The starting design was an 81-residue minibinder that sat against a mostly loop-built surface of bacterial alkyl hydroperoxide reductase E. The structures and binding effects described here were computed, not observed.

Target: MEATTMDRTATLKVGDTAPDFTLPDQSGNKVTLSSFRGKKNVVLVFHPLAFTSVCTVQMPGYSKEKQSFEGLDAQVLGLSVDSAPTHKAWAEHLGGIEYPLLADFWPHGEVAKKYGILRPEGYSERATFVIDKQGIIRHIEVHEIGKVPDRAKLIQILKTLR

Starting binder: RNSPEYLTPLVLEGEDGKLKVRIYRVDAKKYGNDPEESFMDLEVLSERREGDTEYLYVRDKDDGKEYELKLTPYGARLTER

Modelled complex:
Amino acid sequence: MEATTMDRTATLKVGDTAPDFTLPDQSGNKVTLSSFRGKKNVVLVFHPLAFTSVCTVQMPGYSKEKQSFEGLDAQVLGLSVDSAPTHKAWAEHLGGIEYPLLADFWPHGEVAKKYGILRPEGYSERATFVIDKQGIIRHIEVHEIGKVPDRAKLIQILKTLR
Amino acid sequence: RNSPEYLTPLVLEGEDGKLKVRIYRVDAKKYGNDPEESFMDLEVLSERREGDTEYLYVRDKDDGKEYELKLTPYGARLTER
């Protein structure tokens, strides 16, 4: 089983209000999850560590499909425990990333812990949360850490949201 | 000097209940860093906080060298003593 749709993590379940946060993107701009309420669905994409091989294949894919997400009123937000300068260097290395890469850096992994997906190794699971315009978690996937996720299910879930 | 180095500190709980830090040291020139080859393991000896900055006094378990690890919301810096 390479990906598991789940009704819960260690701390959250489908139907819960997604815990709020404010984190810097790769350019240093602060992004607050609750700022999207009433405006956009949100796809939170947690990944283990920047500059690693699986993450490097995975994360450009969401940029390549930007129009599909925008057409569904959805904002993709990437998250890892790396710093904003690390995310900036990584995005440049990848040829540009057209969505925010948020630094769950300090306090270390605080958001990943709230979402119940901080691993004992100190980095997050490879996990995806779909959050609707009311800030409610509608879908949770936890992926095998060594495998690049398939994004097709996210698109189908987003099509069911208003 | 030619290769910027970025630090991702991973704060872990040791078997004795004390904090330890594993630093993922990113070589920005490498495509697909291997975490197993990029880690530096540090024992936390003490800590102090000044505003939004935290300073950890740490020791490398392998060679006994001591460092100050400066942590802010914006990044980390490791300074050898």

The binder's first strand ran across the site: Y6 lay on the target's helical P85, T86 and A89, T8 on V81 and D82, and P9 through L12 along F105, H108, E121 and G122. Binder residues Y24, V26, A28, N33 and P35 met the target's L49 to T52 loop, while E54 and L71 packed against its W106. Each design below was compared with the template, meaning the best design up to that point.

## Design 1: Y6L+V11I

Binder Y6 rested on target P85, T86 and A89, and V11 on H108. Replacing both was predicted to leave binding about the same, so neither replacement was kept. L6 only grazed the helix, I11 held on to H108, and binder Y74 picked up target P24. The aromatic ring's fuller contact seemed dispensable in this combination.

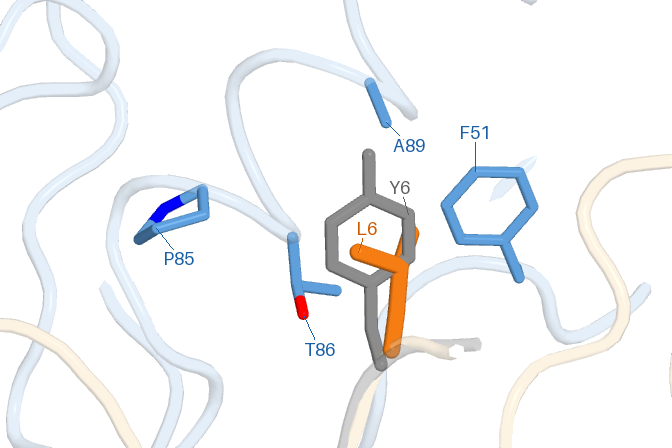
Y6L beside target F51, P85, T86 and A89, with the old side chain gray, the new one orange and target residues blue. Here and below, any dashes link polar atoms that lie close in one sampled model; the discussion ignores those that don't recur across predictions.

## Design 2: L7I+L10Y

Binder L7 just brushed target F105, while L10 packed against H108 and G122. This pair was expected to reduce affinity sharply and was dropped. The binder could no longer be placed reliably on the target. Tyrosine may have been too bulky beside G122, but the branching of I7 could also have been responsible.

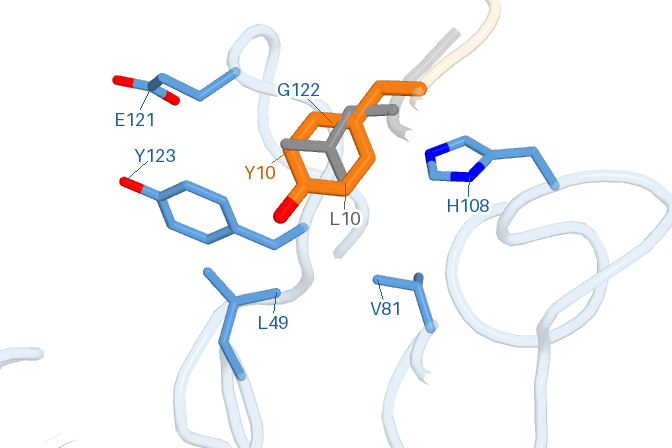
L10Y with target H108, E121, G122 and Y123.

## Design 3: L12F+L71H

In the template, L12 touched target E121 and L71 touched W106. The two replacements were predicted to weaken binding and were discarded. F12 made only glancing contact with P120 and E121, although H71 reached both F105 and W106 and binder F39 gained L49. Either a poorly seated phenylalanine or a polar histidine against aromatic rings could explain the loss.

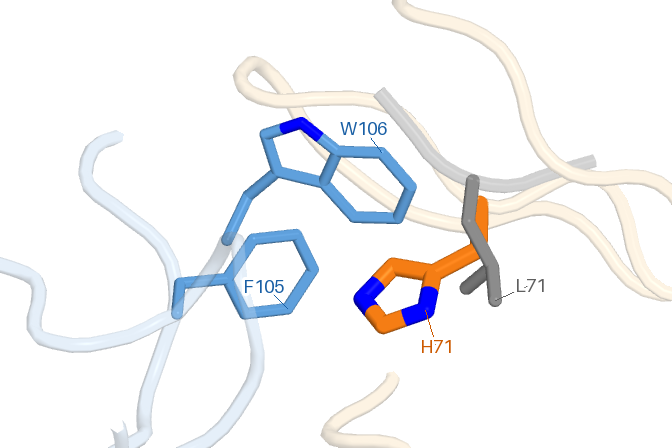
L71H with target F105 and W106.

## Design 4: Y31F

Binder Y31, in a loop, lay against target T56 and H93. Removing its hydroxyl was expected to make little difference to affinity, and the template stood. F31 kept H93 but lost T56, suggesting that neither the hydroxyl nor the T56 contact contributed much.

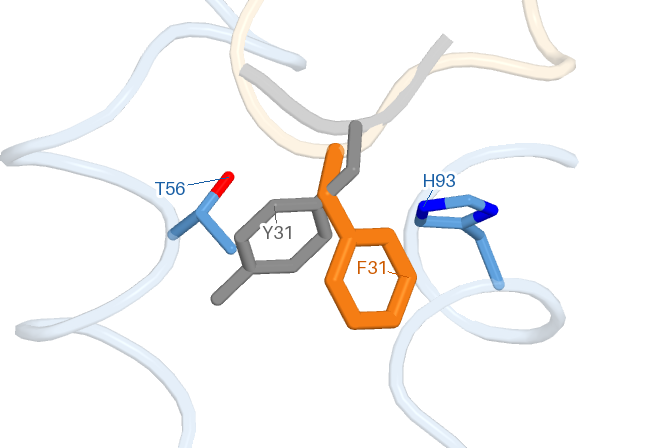
Y31F with target T56 and H93.

## Design 5: A28V

The methyl group of binder loop residue A28 touched target F51. Valine here was predicted to strengthen binding, and this design became the template. V28 packed on the same residue, with no new partner. Its two extra methyl groups probably covered more of the hydrophobic ring.

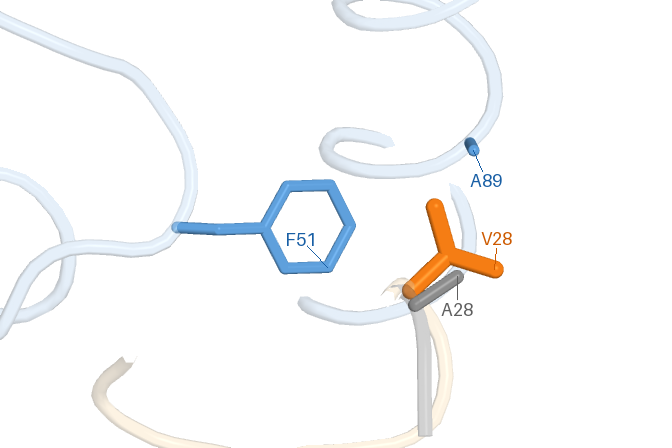
A28V with target F51 and A89.

## Design 6: L10A+V28K

Binder L10 sat on target H108 and G122, and V28 on F51. Together the replacements were expected to reduce affinity, so both were set aside. A10 and K28 kept those partners, but V11 left H108, and Y24 moved its hydrogen bond from the target's A50 backbone to that of E121. Alanine offers less packing surface and lysine brings charge near a nonpolar ring, so either might have been costly.

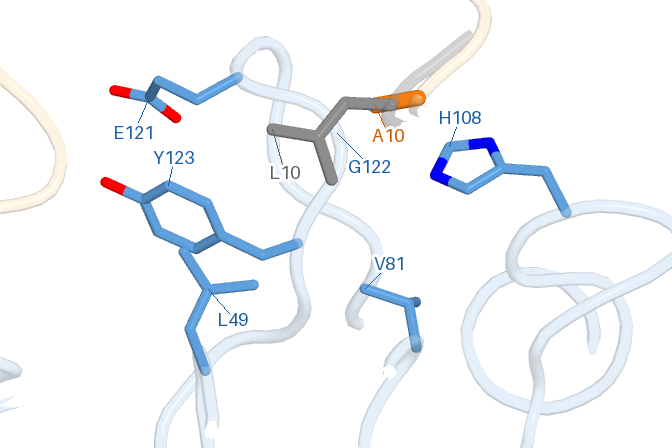
L10A with target H108, E121, G122 and Y123.

## Design 7: P9Y

Binder P9 packed on target F105, and its backbone hydrogen-bonded to H108. Tyrosine was predicted to weaken binding greatly and was not retained. Y9 still touched F105, but the H108 bond disappeared, as did the contacts of Y6 with T86, L10 with G122 and Y24 with the A50 backbone. New contacts from binder L71 and Y74 did not compensate. Proline's compact, rigid ring likely helped seat the strand.

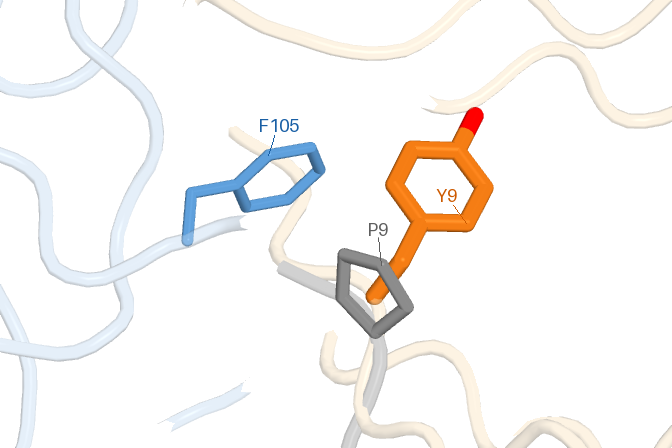
P9Y with target F105.

## Design 8: L7T+L71N

Binder L7 skimmed target S83, T86 and F105, while L71 lay on W106. A large drop in affinity was expected for this pair, and the template stayed. No dependable binding pose emerged. Both replacements exchanged leucine for a smaller polar residue, plausibly removing hydrophobic support, though their effects could not be separated.

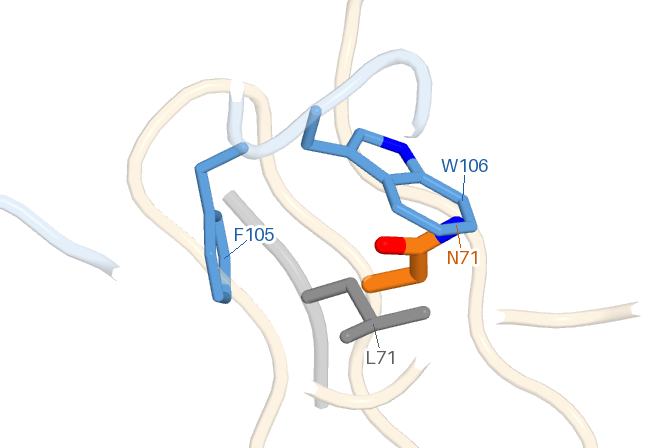
L71N with target F105 and W106, the variant laid onto the earlier design's pose.

## Design 9: E37R+L71I

Binder E37 had no consistent target contact, and L71 packed against W106. This combination was expected to enhance affinity, and both replacements joined V28 in the template. R37 lay on target F51 and hydrogen-bonded to its backbone, I71 covered F105 as well as W106, and F39 gained L49. Meanwhile, P9 and L10 lost their contacts with H108. Arginine can donate a hydrogen bond where glutamate normally cannot, and isoleucine suits an aromatic patch, so either or both may have helped.

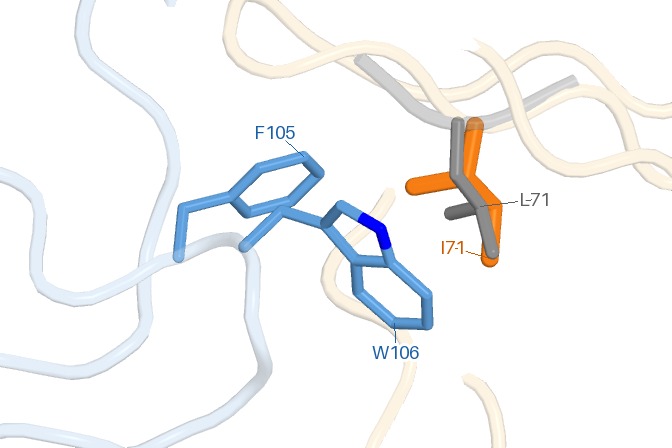
L71I with target F105 and W106.

## Design 10: L10K+L12F

Binder L10 now touched target G122, and L12 touched E121. Binding was predicted to weaken markedly with these replacements, which were dropped. K10 reached H108 and G122 and hydrogen-bonded to the P120 backbone, but F12 had no lasting partner. The binder shifted, T8 lost its packing on D82, and V11 left W106 and H108. The new hydrogen bond apparently could not offset a displaced strand. L12F had also sat poorly in design 3, but was never tested alone.

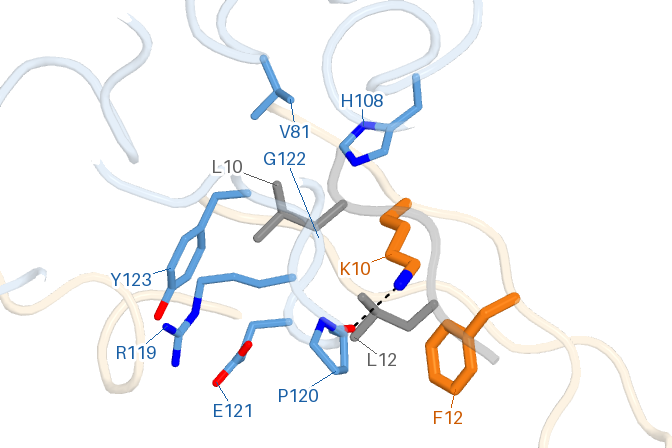
L10K+L12F with target H108, P120, E121 and G122.

## Design 11: V11L+R37Q

Binder V11 packed against target W106 and H108, while R37 packed on F51 and bonded to its backbone. Predicted binding was essentially unchanged, so the template kept valine and arginine. L11 and Q37 reproduced all those contacts. Glutamine is a neutral hydrogen-bond donor, which suggests that reach and donation mattered more at position 37 than positive charge.

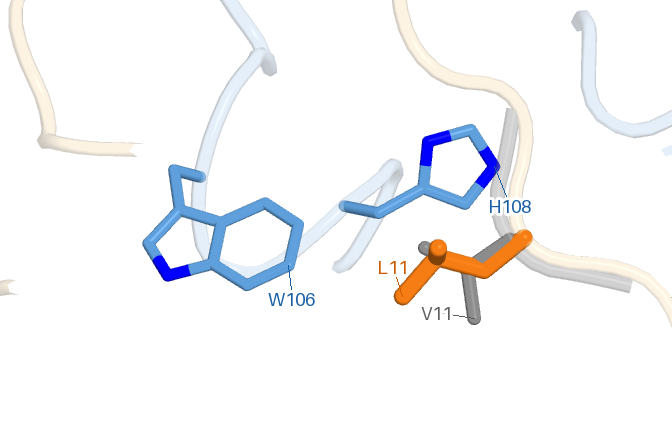
V11L with target W106 and H108.

## Design 12: F39I

Binder F39, on the third strand, packed against target L49. Isoleucine was expected to reduce affinity and was not adopted. I39 made no stable contact, V11 lost W106 and H108, and Y24 lost its bond to the A50 backbone, although P9 and L10 regained H108. The shorter side chain probably could not span the gap to L49, so being hydrophobic was not enough.

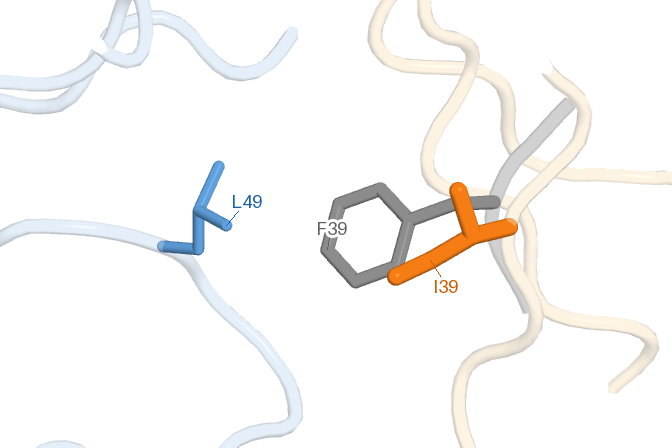
F39I with target L49.

## Design 13: V28F

Binder V28 rested on target F51. Enlarging it to phenylalanine was predicted to have little effect on binding, and valine remained. F28 still packed on F51, while binder P35 lost H93 and E54 lost W106. The position seemed to have room for a ring, with no net benefit from the extra bulk.

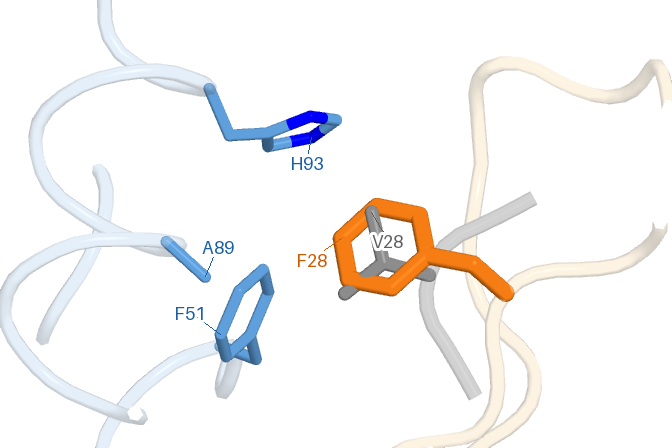
V28F with target F51, A89 and H93.

## Design 14: T8Y

Binder T8 packed on target V81 and D82 and hydrogen-bonded to D82. With tyrosine there, affinity was expected to fall steeply, and the template was unchanged. The binder moved, leaving Y8 only lightly against T86. Y6 lost P85, P35 lost F51, and Y24 lost its A50 bond. A small hydroxyl-bearing residue apparently fitted beside the aspartate, whereas tyrosine was too long to take its place.

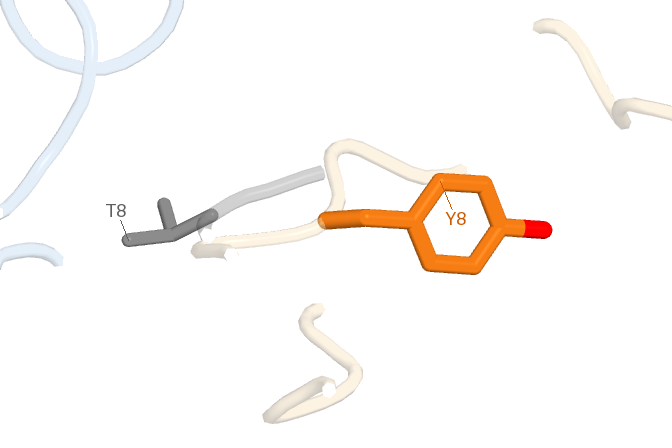
T8Y, with the old binder laid onto the new pose and no target residue close enough to be drawn.

## Design 15: P9R

In this template, P9 touched only target F105. Arginine was predicted to weaken binding severely and was discarded. R9 reached L49, V81 and H108 instead, in a shifted pose where V11 lost W106, L12 lost E121 and Y24 lost its A50 bond. As with tyrosine, a larger residue lacking proline's backbone constraint seemed to unseat the strand.

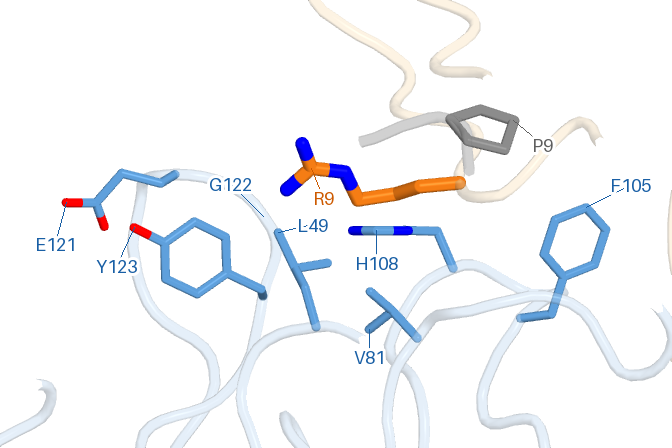
P9R with target L49, V81, F105 and H108.

## Design 16: V26I

Binder V26, on the second strand, lay against target F51. Adding one carbon was expected to leave affinity much as it was, so the replacement was not carried forward. I26 made the same contact, and valine probably already covered the available surface.

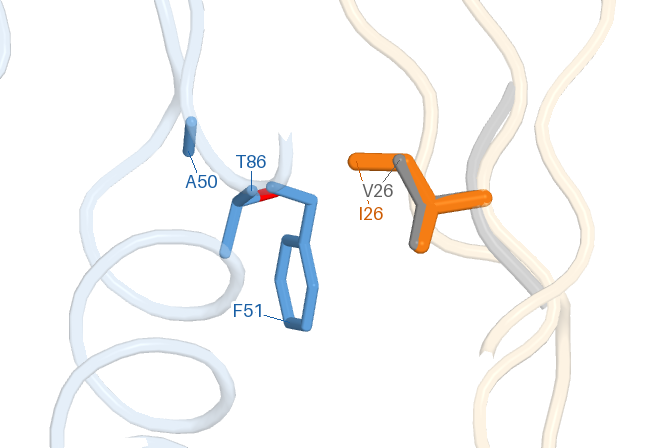
V26I with target A50, F51 and T86.

## Design 17: Y24F

Binder Y24 packed on target L49 and hydrogen-bonded to the A50 backbone. Phenylalanine was predicted to bind about equally well, and tyrosine stayed. F24 gave up the bond but touched L49 and T52. Elsewhere, P9 regained its H108 bond, V11 lost W106, and R37 lost its packing on F51. The A50 bond therefore looked dispensable, and its loss in earlier designs may have been a symptom of movement.

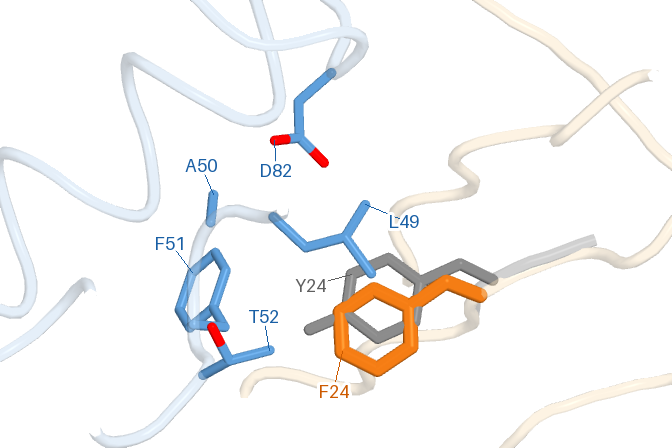
Y24F with target L49, A50, F51, T52 and D82.

## The overall best design

Design 9, carrying A28V+E37R+L71I, came out best. It was predicted to bind much more strongly than the start, with a confidently modelled interface.

Final binder: RNSPEYLTPLVLEGEDGKLKVRIYRVDVKKYGNDPERSFMDLEVLSERREGDTEYLYVRDKDDGKEYELKITPYGARLTER

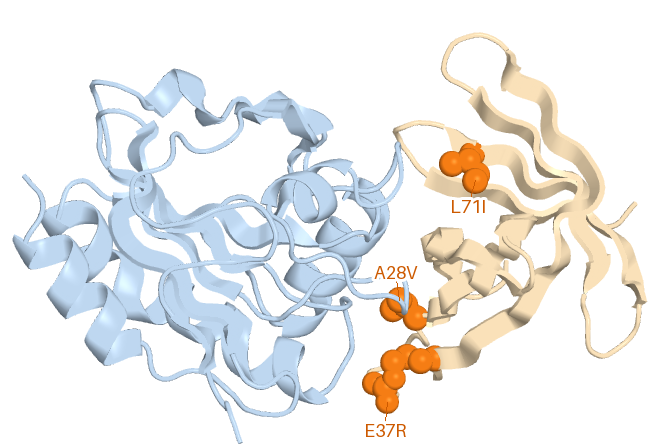
The final complex, with the target pale blue, the binder pale orange and side chains that differ from the start as orange spheres.

## What this target wants

The predictions favored a closely seated first strand, with threonine at binder position 8 against target D82 and proline at 9 against F105. Large replacements at either position were very costly in the models. Leucines at 7, 10 and 12 were the safest choices, though each was only changed within a pair.

Around target F51, the predictions favored valine or isoleucine at binder position 26, a hydrophobic residue larger than alanine at 28, and probably a long hydrogen-bond donor such as arginine or glutamine at 37. Target L49 was served by aromatic rings at 24 and 39, and the F105 and W106 patch by an aliphatic residue at 71, isoleucine in the best design. Positions 6, 11 and 31 tolerated modest hydrophobic replacements.

The changes to avoid, by these predictions, were bulk at 8 or 9, a shorter side chain at 39 and, less certainly, phenylalanine at 12 or polar residues at 71.